Mutations in a minibinder against a DUF465 domain-containing protein

The starting design was a 93-residue helical minibinder that lay with its second helix against a helix of the target, a DUF465 domain-containing protein from an Acidobacteriota bacterium. All structures and effects described here are computational, and a prediction rather than an assay decided each outcome.

Target sequence: MAMSVLIGETEAREQLMASNEEFRRLAAEHQVYAEQLEKLTHRSHLSEEEKLQEITLKKKKLMLKDQMYSIVQRHRRQAEVQSR

Starting design: SEEEAERIPPEDRAIGLSYLRNFLPRFVRDNFGLDLAGLAGPGEEDEDFVIKLLASLSPEQLEETVAVFEADDDADLRLLFFAAVAKAIRRAQ

Predicted complex (target, then binder):
């Protein structure tokens, strides 16, 4: 018996990348922070300023993750309502 | 593992636990209709609140929450979350 089905997280992200400008901006910003963070995380010696930058980038990256998560869940709920 | 979570540098642990402390009440509200933000006691450590919140979930609710973090690409976040799950299960026993 077929029941109500939510689209998956991956499908929702793909749809949002195609259709939602705000989501694309957030994803691009997240990638920039991830790249900057990778350069810092693998070094054995960081200045005090670089250590603060690393912490700041981790916090900003998590903030973007949270914002994107909220958009994805709203999209999934909207798709569920439409499929009913 | 809990051992791997213990090796996370203290500042990184604090960042990840703060994220979980703020994320989980919203997740359970949005997905299970549970209002658990008030579960936090005054001055309660982030990890202790996270453990208490997870311990309050039904097995089915916990399983659904676990699936979210199994798919998460942040290794520190996964380690911290699953360490908290293990502690929550022991507390509920």
């Amino acid at each position: 018996m077929a029941m109500s089905v939510l689209i998956g997280e991956t499908e929702a992200r793909e749809q949002l990348m195609a259709s939602n400008e705000e989501f694309r901006r957030l994803a691009a910003e997240h990638q920039v922070y991830a790249e900057q963070l990778e350069k810092l995380t693998h070094r054995s010696h960081l200045s005090e300023e670089e250590k603060l930058q690393e912490i700041t980038l981790k916090k900003k990256k998590l903030m973007l993750k949270d914002q994107m998560y909220s958009i994805v869940q709203r999209h999934r709920r909207q798709a569920e309502v439409q499929s009913r | 593992s809990e051992e791997e979570a213990e090796r996370i540098p203290p500042e990184d642990r604090a960042i990840g636990l703060s994220y979980l402390r703020n994320f989980l009440p919203r997740f359970v509200r949005d997905n299970f209709g549970l209002d658990l933000a008030g579960l936090a006691g005054p001055g309660e450590e982030d990890e202790d609140f996270v453990i208490k919140l997870l311990a309050s979930l039904s097995p089915e609710q916990l399983e659904e929450t676990v699936a979210v973090f199994e798919a998460d690409d942040d290794a520190d976040l996964r380690l911290l979350f699953f360490a908290a799950v293990a502690k929550a299960i022991r507390r509920a026993q």

Along the binder's second helix, Glu11 rested on target Ile55, Asp12 formed a salt bridge with target Lys58, and Ile15 lay against target Ile55 and Lys59. Further on, binder Tyr19 covered target Leu62, Lys65 and Asp66, binder Phe23 met target Tyr69, and binder Arg26 paired with target Asp66. Target Lys65 also formed salt bridges with the binder's loop residues Asp72 and Asp73 and touched Leu77 of its fifth helix. Each mutant was made from, and compared with, the best design up to that point, called the parent.

For the binder carrying L77F, predicted association with the target was disfavored relative to the parent. Phenylalanine lay against target Lys65 as leucine had, but the salt bridge from binder Asp73 to that lysine disappeared. The bulkier ring may have disturbed the arrangement of the charged groups beside it.

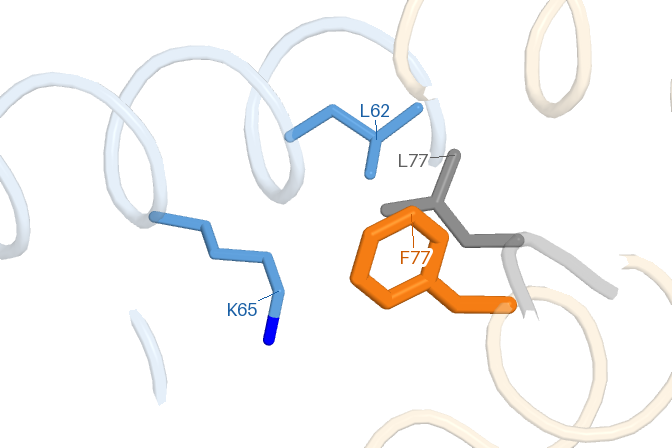
L77F is shown with target Leu62 and Lys65, with the old side chain in gray, the new one in orange and target residues in blue. Each close-up shows one of several predicted models, with close polar atoms joined by dashes; the discussion ignores those that don't recur across predictions.

Introducing Y19L and F23V together gave a large decline in predicted binding, and the binder could no longer be placed reliably on the target. The original rings had spanned the target surface from Leu62 to Tyr69. Smaller aliphatic side chains probably could not cover that stretch, although the loss could not be assigned to either mutation alone.

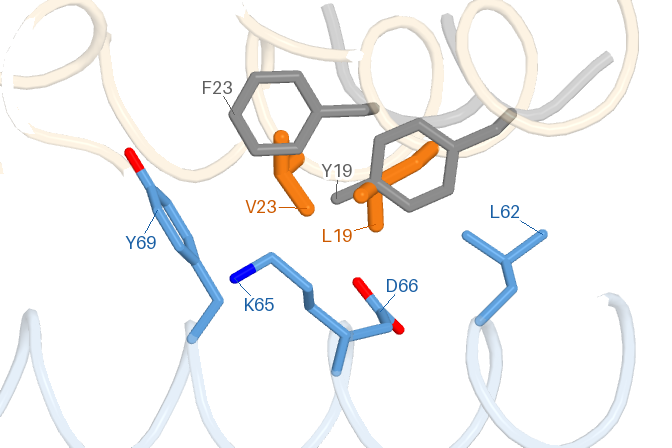
Y19L and F23V are shown with target Leu62, Lys65, Asp66 and Tyr69.

The R26S mutant was set against the parent, and its predicted binding was inferior. Arginine had reached from the second helix to form a salt bridge with target Asp66. Serine, short and uncharged, made no lasting contact, which suggested that this site called for reach, positive charge or both.

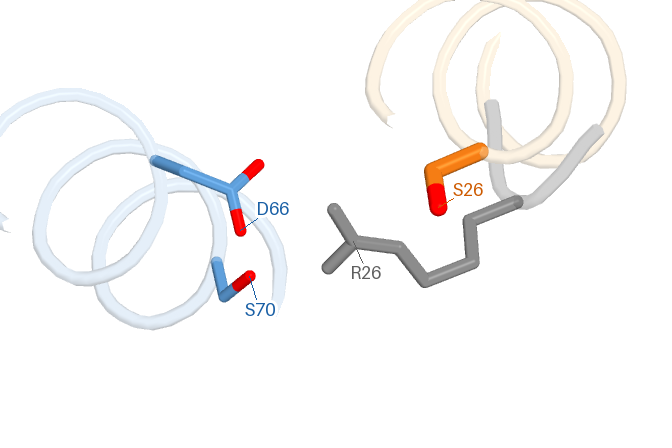
R26S is shown with target Asp66 and Ser70.

A37S, when placed in the parent, appeared favorable to modelled binding. This loop position made no consistent contact with the target as either alanine or serine, so direct contacts did not explain the gain. The mutant became the new parent.

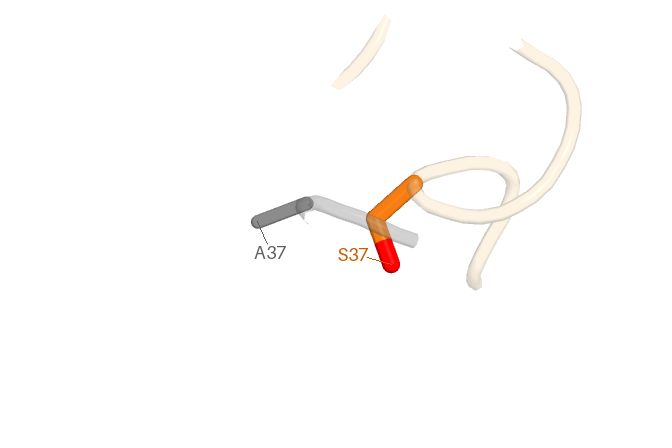
A37S is shown, with no target residue close enough to be drawn.

With E11Y and F23I, predicted association was strongly disfavored relative to the parent. Both second-helix positions kept their partners, Tyr11 touching target Ile55 and Ile23 touching target Tyr69. Binder Tyr19 even gained contact with target Asp66, and the backbone of binder Phe27 gained a hydrogen bond to target Tyr69. These contacts did not account for the decline. Losing the ring at position 23 was a possible cause, but it was never tested alone.

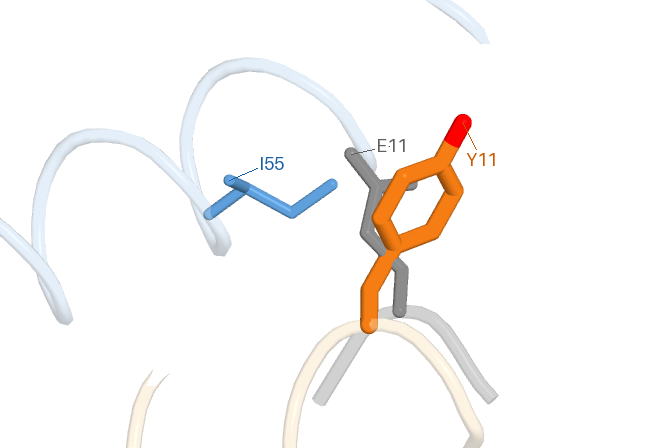
E11Y is shown with target Ile55.

Introducing D72S produced a large decline in predicted binding and left the binding mode uncertain. The loop aspartate had formed a salt bridge with target Lys65. Serine can accept a hydrogen bond but has no charge to offer a lysine, and the loss of that pairing plausibly contributed.

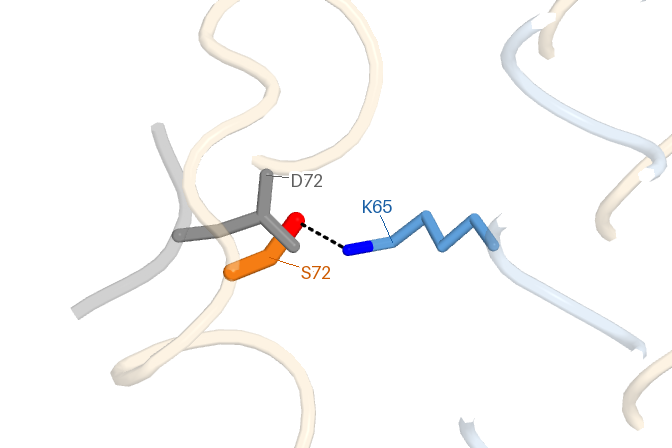
D72S is shown with target Lys65.

The R26N mutant was far inferior to the parent in computed binding. In this parent, Arg26 paired with target Asp66, lay against Tyr69 and hydrogen-bonded to Ser70. Asparagine kept none of these contacts, and the hydrogen bond from binder Asp30 to target Tyr69 also went. A short neutral amide apparently could not stand in for the long, charged side chain.

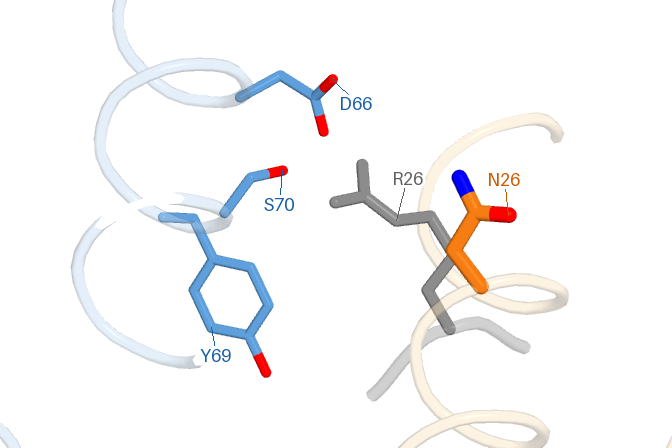
R26N is shown with target Asp66, Tyr69 and Ser70.

L77I seemed inconsequential for predicted binding, and the parent was retained. Leucine had touched target Leu62 and Lys65, whereas isoleucine touched only Leu62. An aliphatic side chain of the same size thus appeared sufficient, even without the contact with the lysine.

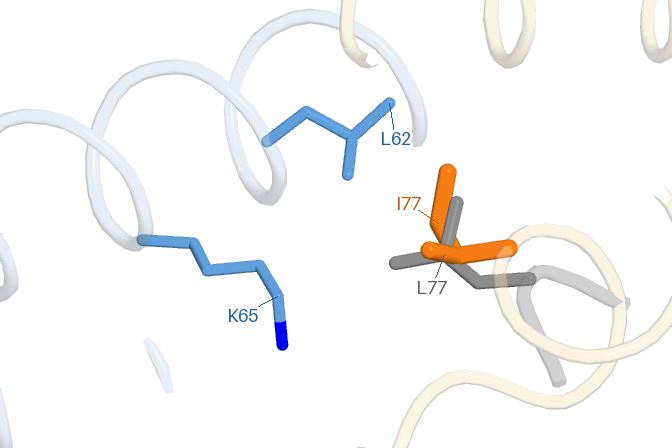
L77I is shown with target Leu62 and Lys65.

For the D73N mutant, modelled association was less favorable than for the parent. The loop's salt bridge to target Lys65 from this position was lost, and asparagine found no stable partner. Because asparagine is nearly the same shape as aspartate, the result pointed to the negative charge as the useful feature.

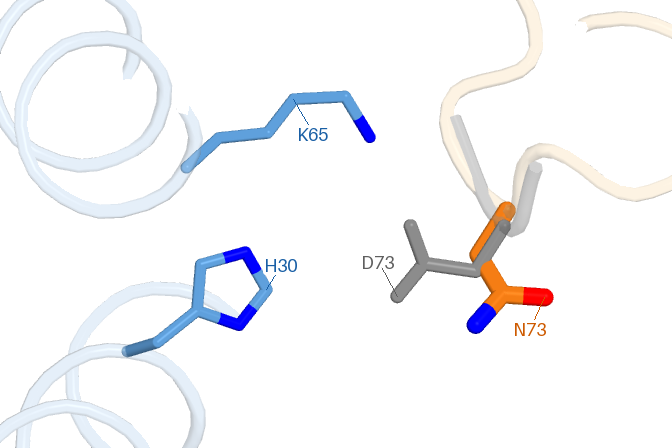
D73N is shown with target His30 and Lys65.

Introducing D30I led to a decline in predicted binding. Aspartate on the second helix had hydrogen-bonded to target Tyr69, while isoleucine instead rested on target Gln73, and binder Asn31 took up a hydrogen bond to the tyrosine. The exchange apparently did not compensate, perhaps because this polar patch suited a hydrogen-bond acceptor better than a hydrocarbon.

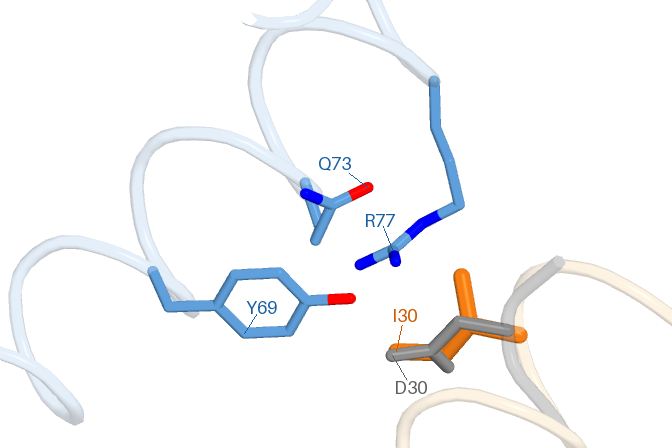
D30I is shown with target Tyr69, Gln73 and Arg77.

Set against the parent, the R26H mutant showed inferior predicted binding. Histidine preserved none of the arginine's contacts with target Asp66, Tyr69 and Ser70, and binder Asp30 again lost its hydrogen bond to target Tyr69. Being shorter and mostly uncharged at neutral pH, histidine probably failed for much the same reason as serine and asparagine.

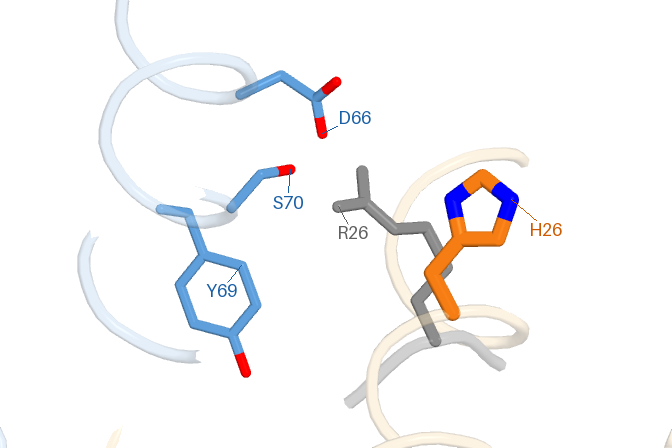
R26H is shown with target Asp66, Tyr69 and Ser70.

The combination of N31L and D72K appeared highly unfavorable to modelled binding, and no dependable complex emerged. Binder Asn31 had only grazed target Tyr69, Gln73 and Arg76, while binder Asp72 had paired with target Lys65. Placing a lysine opposite that lysine would be expected to turn attraction into repulsion, though the share of each mutation remained unknown.

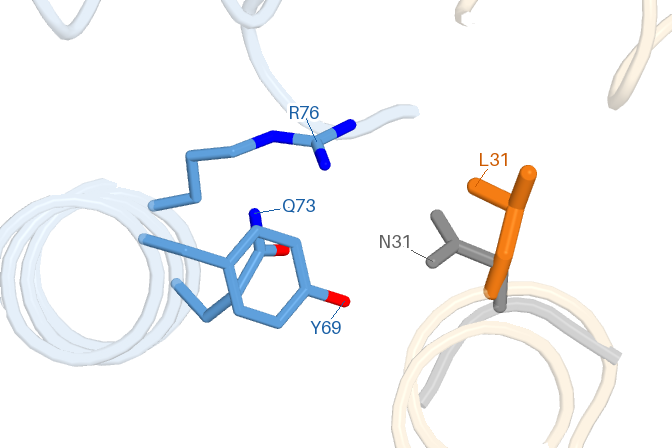
N31L is shown with target Tyr69, Gln73 and Arg76, with the mutant laid onto the earlier design's pose.

For the binder carrying G16Y, predicted association was favored over the parent. Glycine had made no persistent contact, whereas tyrosine extended from the second helix onto target Lys58 and Leu62. The ring probably filled unused space against the leucine and the hydrocarbon part of the lysine, and replacing glycine may also have steadied the helix. Binder Asp73 gained a salt bridge to target Lys61. The gain came even though binder Leu77 drew back from target Lys65 and binder Asp12 moved near the like-charged target Glu54. G16Y was carried forward alongside A37S.

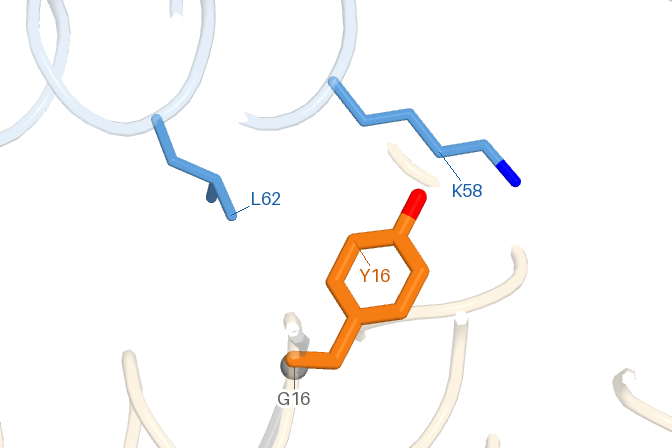
G16Y is shown with target Lys58 and Leu62.

Introducing R7N and A75P together brought an improvement in predicted binding. Neither position, in the first and fifth helices respectively, held a contact with the target before or after. Elsewhere, binder Phe27 and Asn31 came to rest on target Val5 and binder Glu63 on target Ala2, while binder Asp73 lost its bridge to target Lys61. The benefit may have been indirect, through closer engagement of the target's N-terminus, and could not be credited to either mutation alone. Both were kept in the new parent.

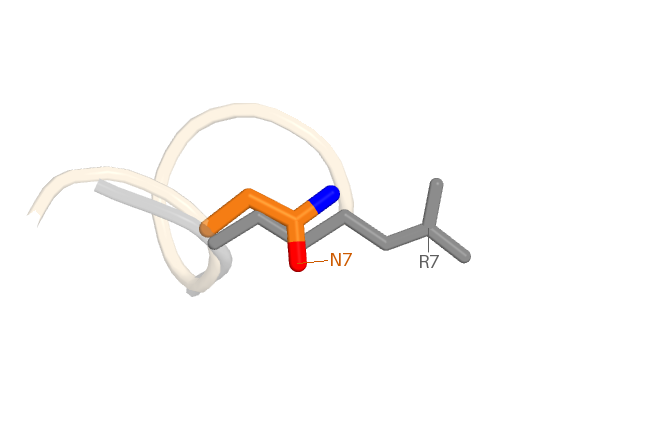
R7N is shown, with no target residue close enough to be drawn.

The R26G mutant was compared with this parent, and its computed binding was far inferior. Removing the side chain abolished the salt bridge to target Asp66 and the contact with target Tyr69. Binder Asp30 also lost its hydrogen bond to that tyrosine, and binder Phe27 and Asn31 left target Val5. Glycine's flexibility within a helix may have added to the cost of losing arginine.

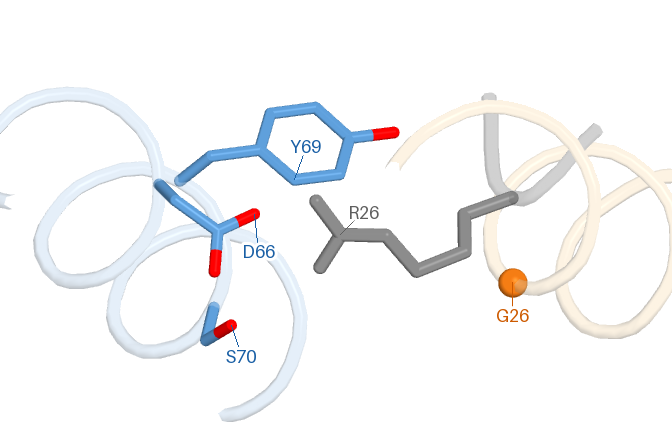
R26G is shown with target Asp66, Tyr69 and Ser70.

D30G with E64Q seemed strongly unfavorable to predicted binding. Glycine gave up the hydrogen bond to target Tyr69. In the binder's fourth helix, Glu64 had nestled against target Ala2, Met3, Ser4 and Val5, hydrogen-bonding to the Ser4 side chain and the backbone of Ser4 and Val5, and glutamine kept none of this. A carboxylate suits the free backbone amides at the start of a helix, which may explain the difference, but the two mutations were not separated. Binder Tyr16 also lost target Lys58, and binder Phe27 and Asn31 lost target Val5.

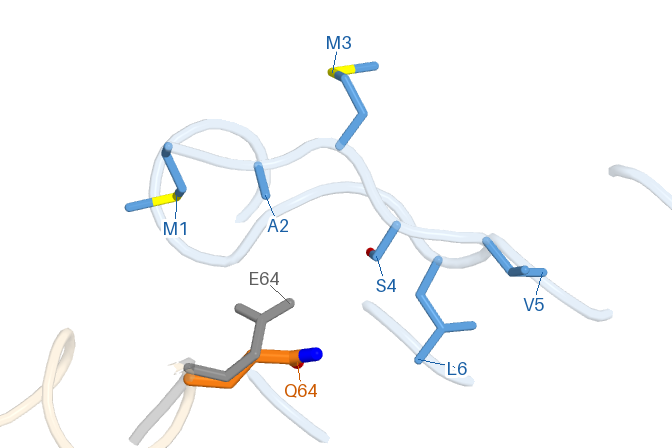
E64Q is shown with target residues Met1 through Leu6.

With D72M and L77S, predicted association was disfavored relative to the parent. Methionine lay against target Lys65 in place of the salt bridge, and position 77 went from brushing target Lys65 to brushing Leu62. Binder Asp73 and Asp74 lost their bridges to target Lys65 and Lys61, respectively, and relief of the like-charge approach between binder Asp12 and target Glu54 did not offset the changes. Weaker charge pairing across the loop was a likely cause, although either mutation could have contributed. Unlike the D72S mutant, this one retained a defined pose, so on this parent the charge at position 72 was not indispensable for docking.

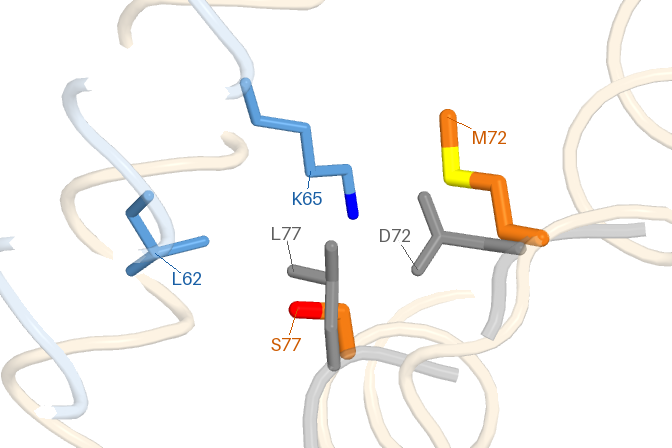
D72M and L77S are shown with target Leu62 and Lys65.

Introducing E63D resulted in a decline in predicted binding. Glutamate in the fourth helix had touched target Ala2, and the shorter aspartate no longer did. Binder Glu64 also lost target Ala2, and binder Phe27 and Asn31 lost target Val5, although binder Asp73 regained its bridge to target Lys61. With charge unchanged, side-chain length appeared to matter for holding the target's N-terminus.

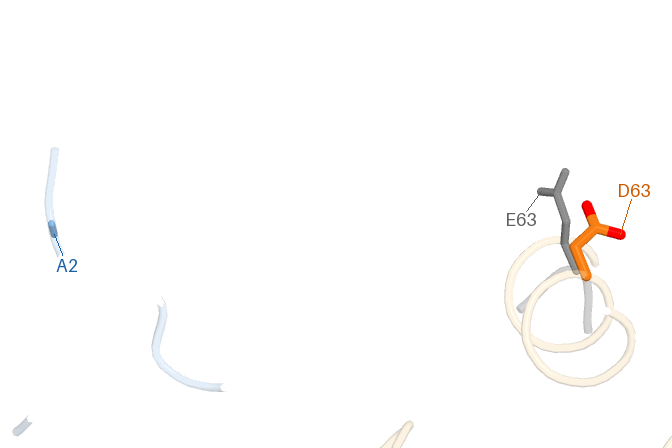
E63D is shown with target Ala2.

The best design overall carried R7N, G16Y, A37S and A75P. Its predicted binding was far better than that of the starting design, and its interface was modelled with confidence.

Final design: SEEEAENIPPEDRAIYLSYLRNFLPRFVRDNFGLDLSGLAGPGEEDEDFVIKLLASLSPEQLEETVAVFEADDDPDLRLLFFAAVAKAIRRAQ

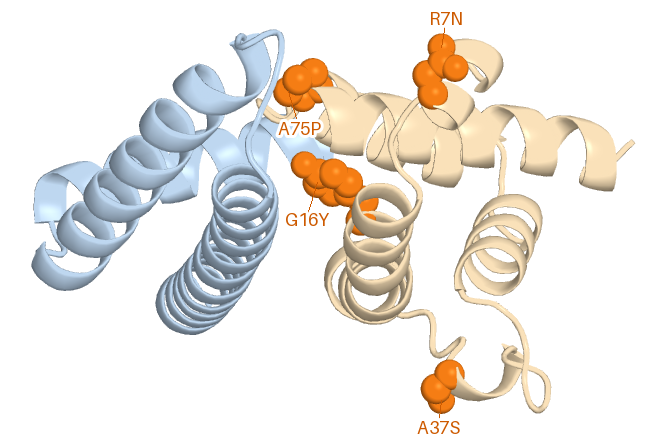
The whole final complex is shown with the target in pale blue, the binder in pale orange and the side chains that differ from the start as orange spheres.

Taken together, the predictions favored a binder whose second helix covered the target from Ile55 to Tyr69, with Ile15 and aromatic rings at positions 16, 19 and 23. Of the rings, only Tyr16 was tested in isolation. They also favored a long, positive arginine at position 26 facing target Asp66, and a hydrogen-bond acceptor at position 30 facing target Tyr69. The target's lysines were met by acidic side chains, with binder Asp72 and Asp73 at Lys65, Asp74 at Lys61, and Asp12 and Asp76 at Lys58. The target's N-terminus was held by binder Glu63 and Glu64, with nonpolar support from binder Phe27, Val68 and Ala71 around target Val5 and Leu6. Leucine or isoleucine suited position 77. The predictions argued against shortening or neutralizing Arg26, removing or reversing the charges of the acidic loop, shrinking the rings at positions 19 and 23 together, making position 30 hydrophobic, shortening Glu63 and placing a bulky ring at position 77.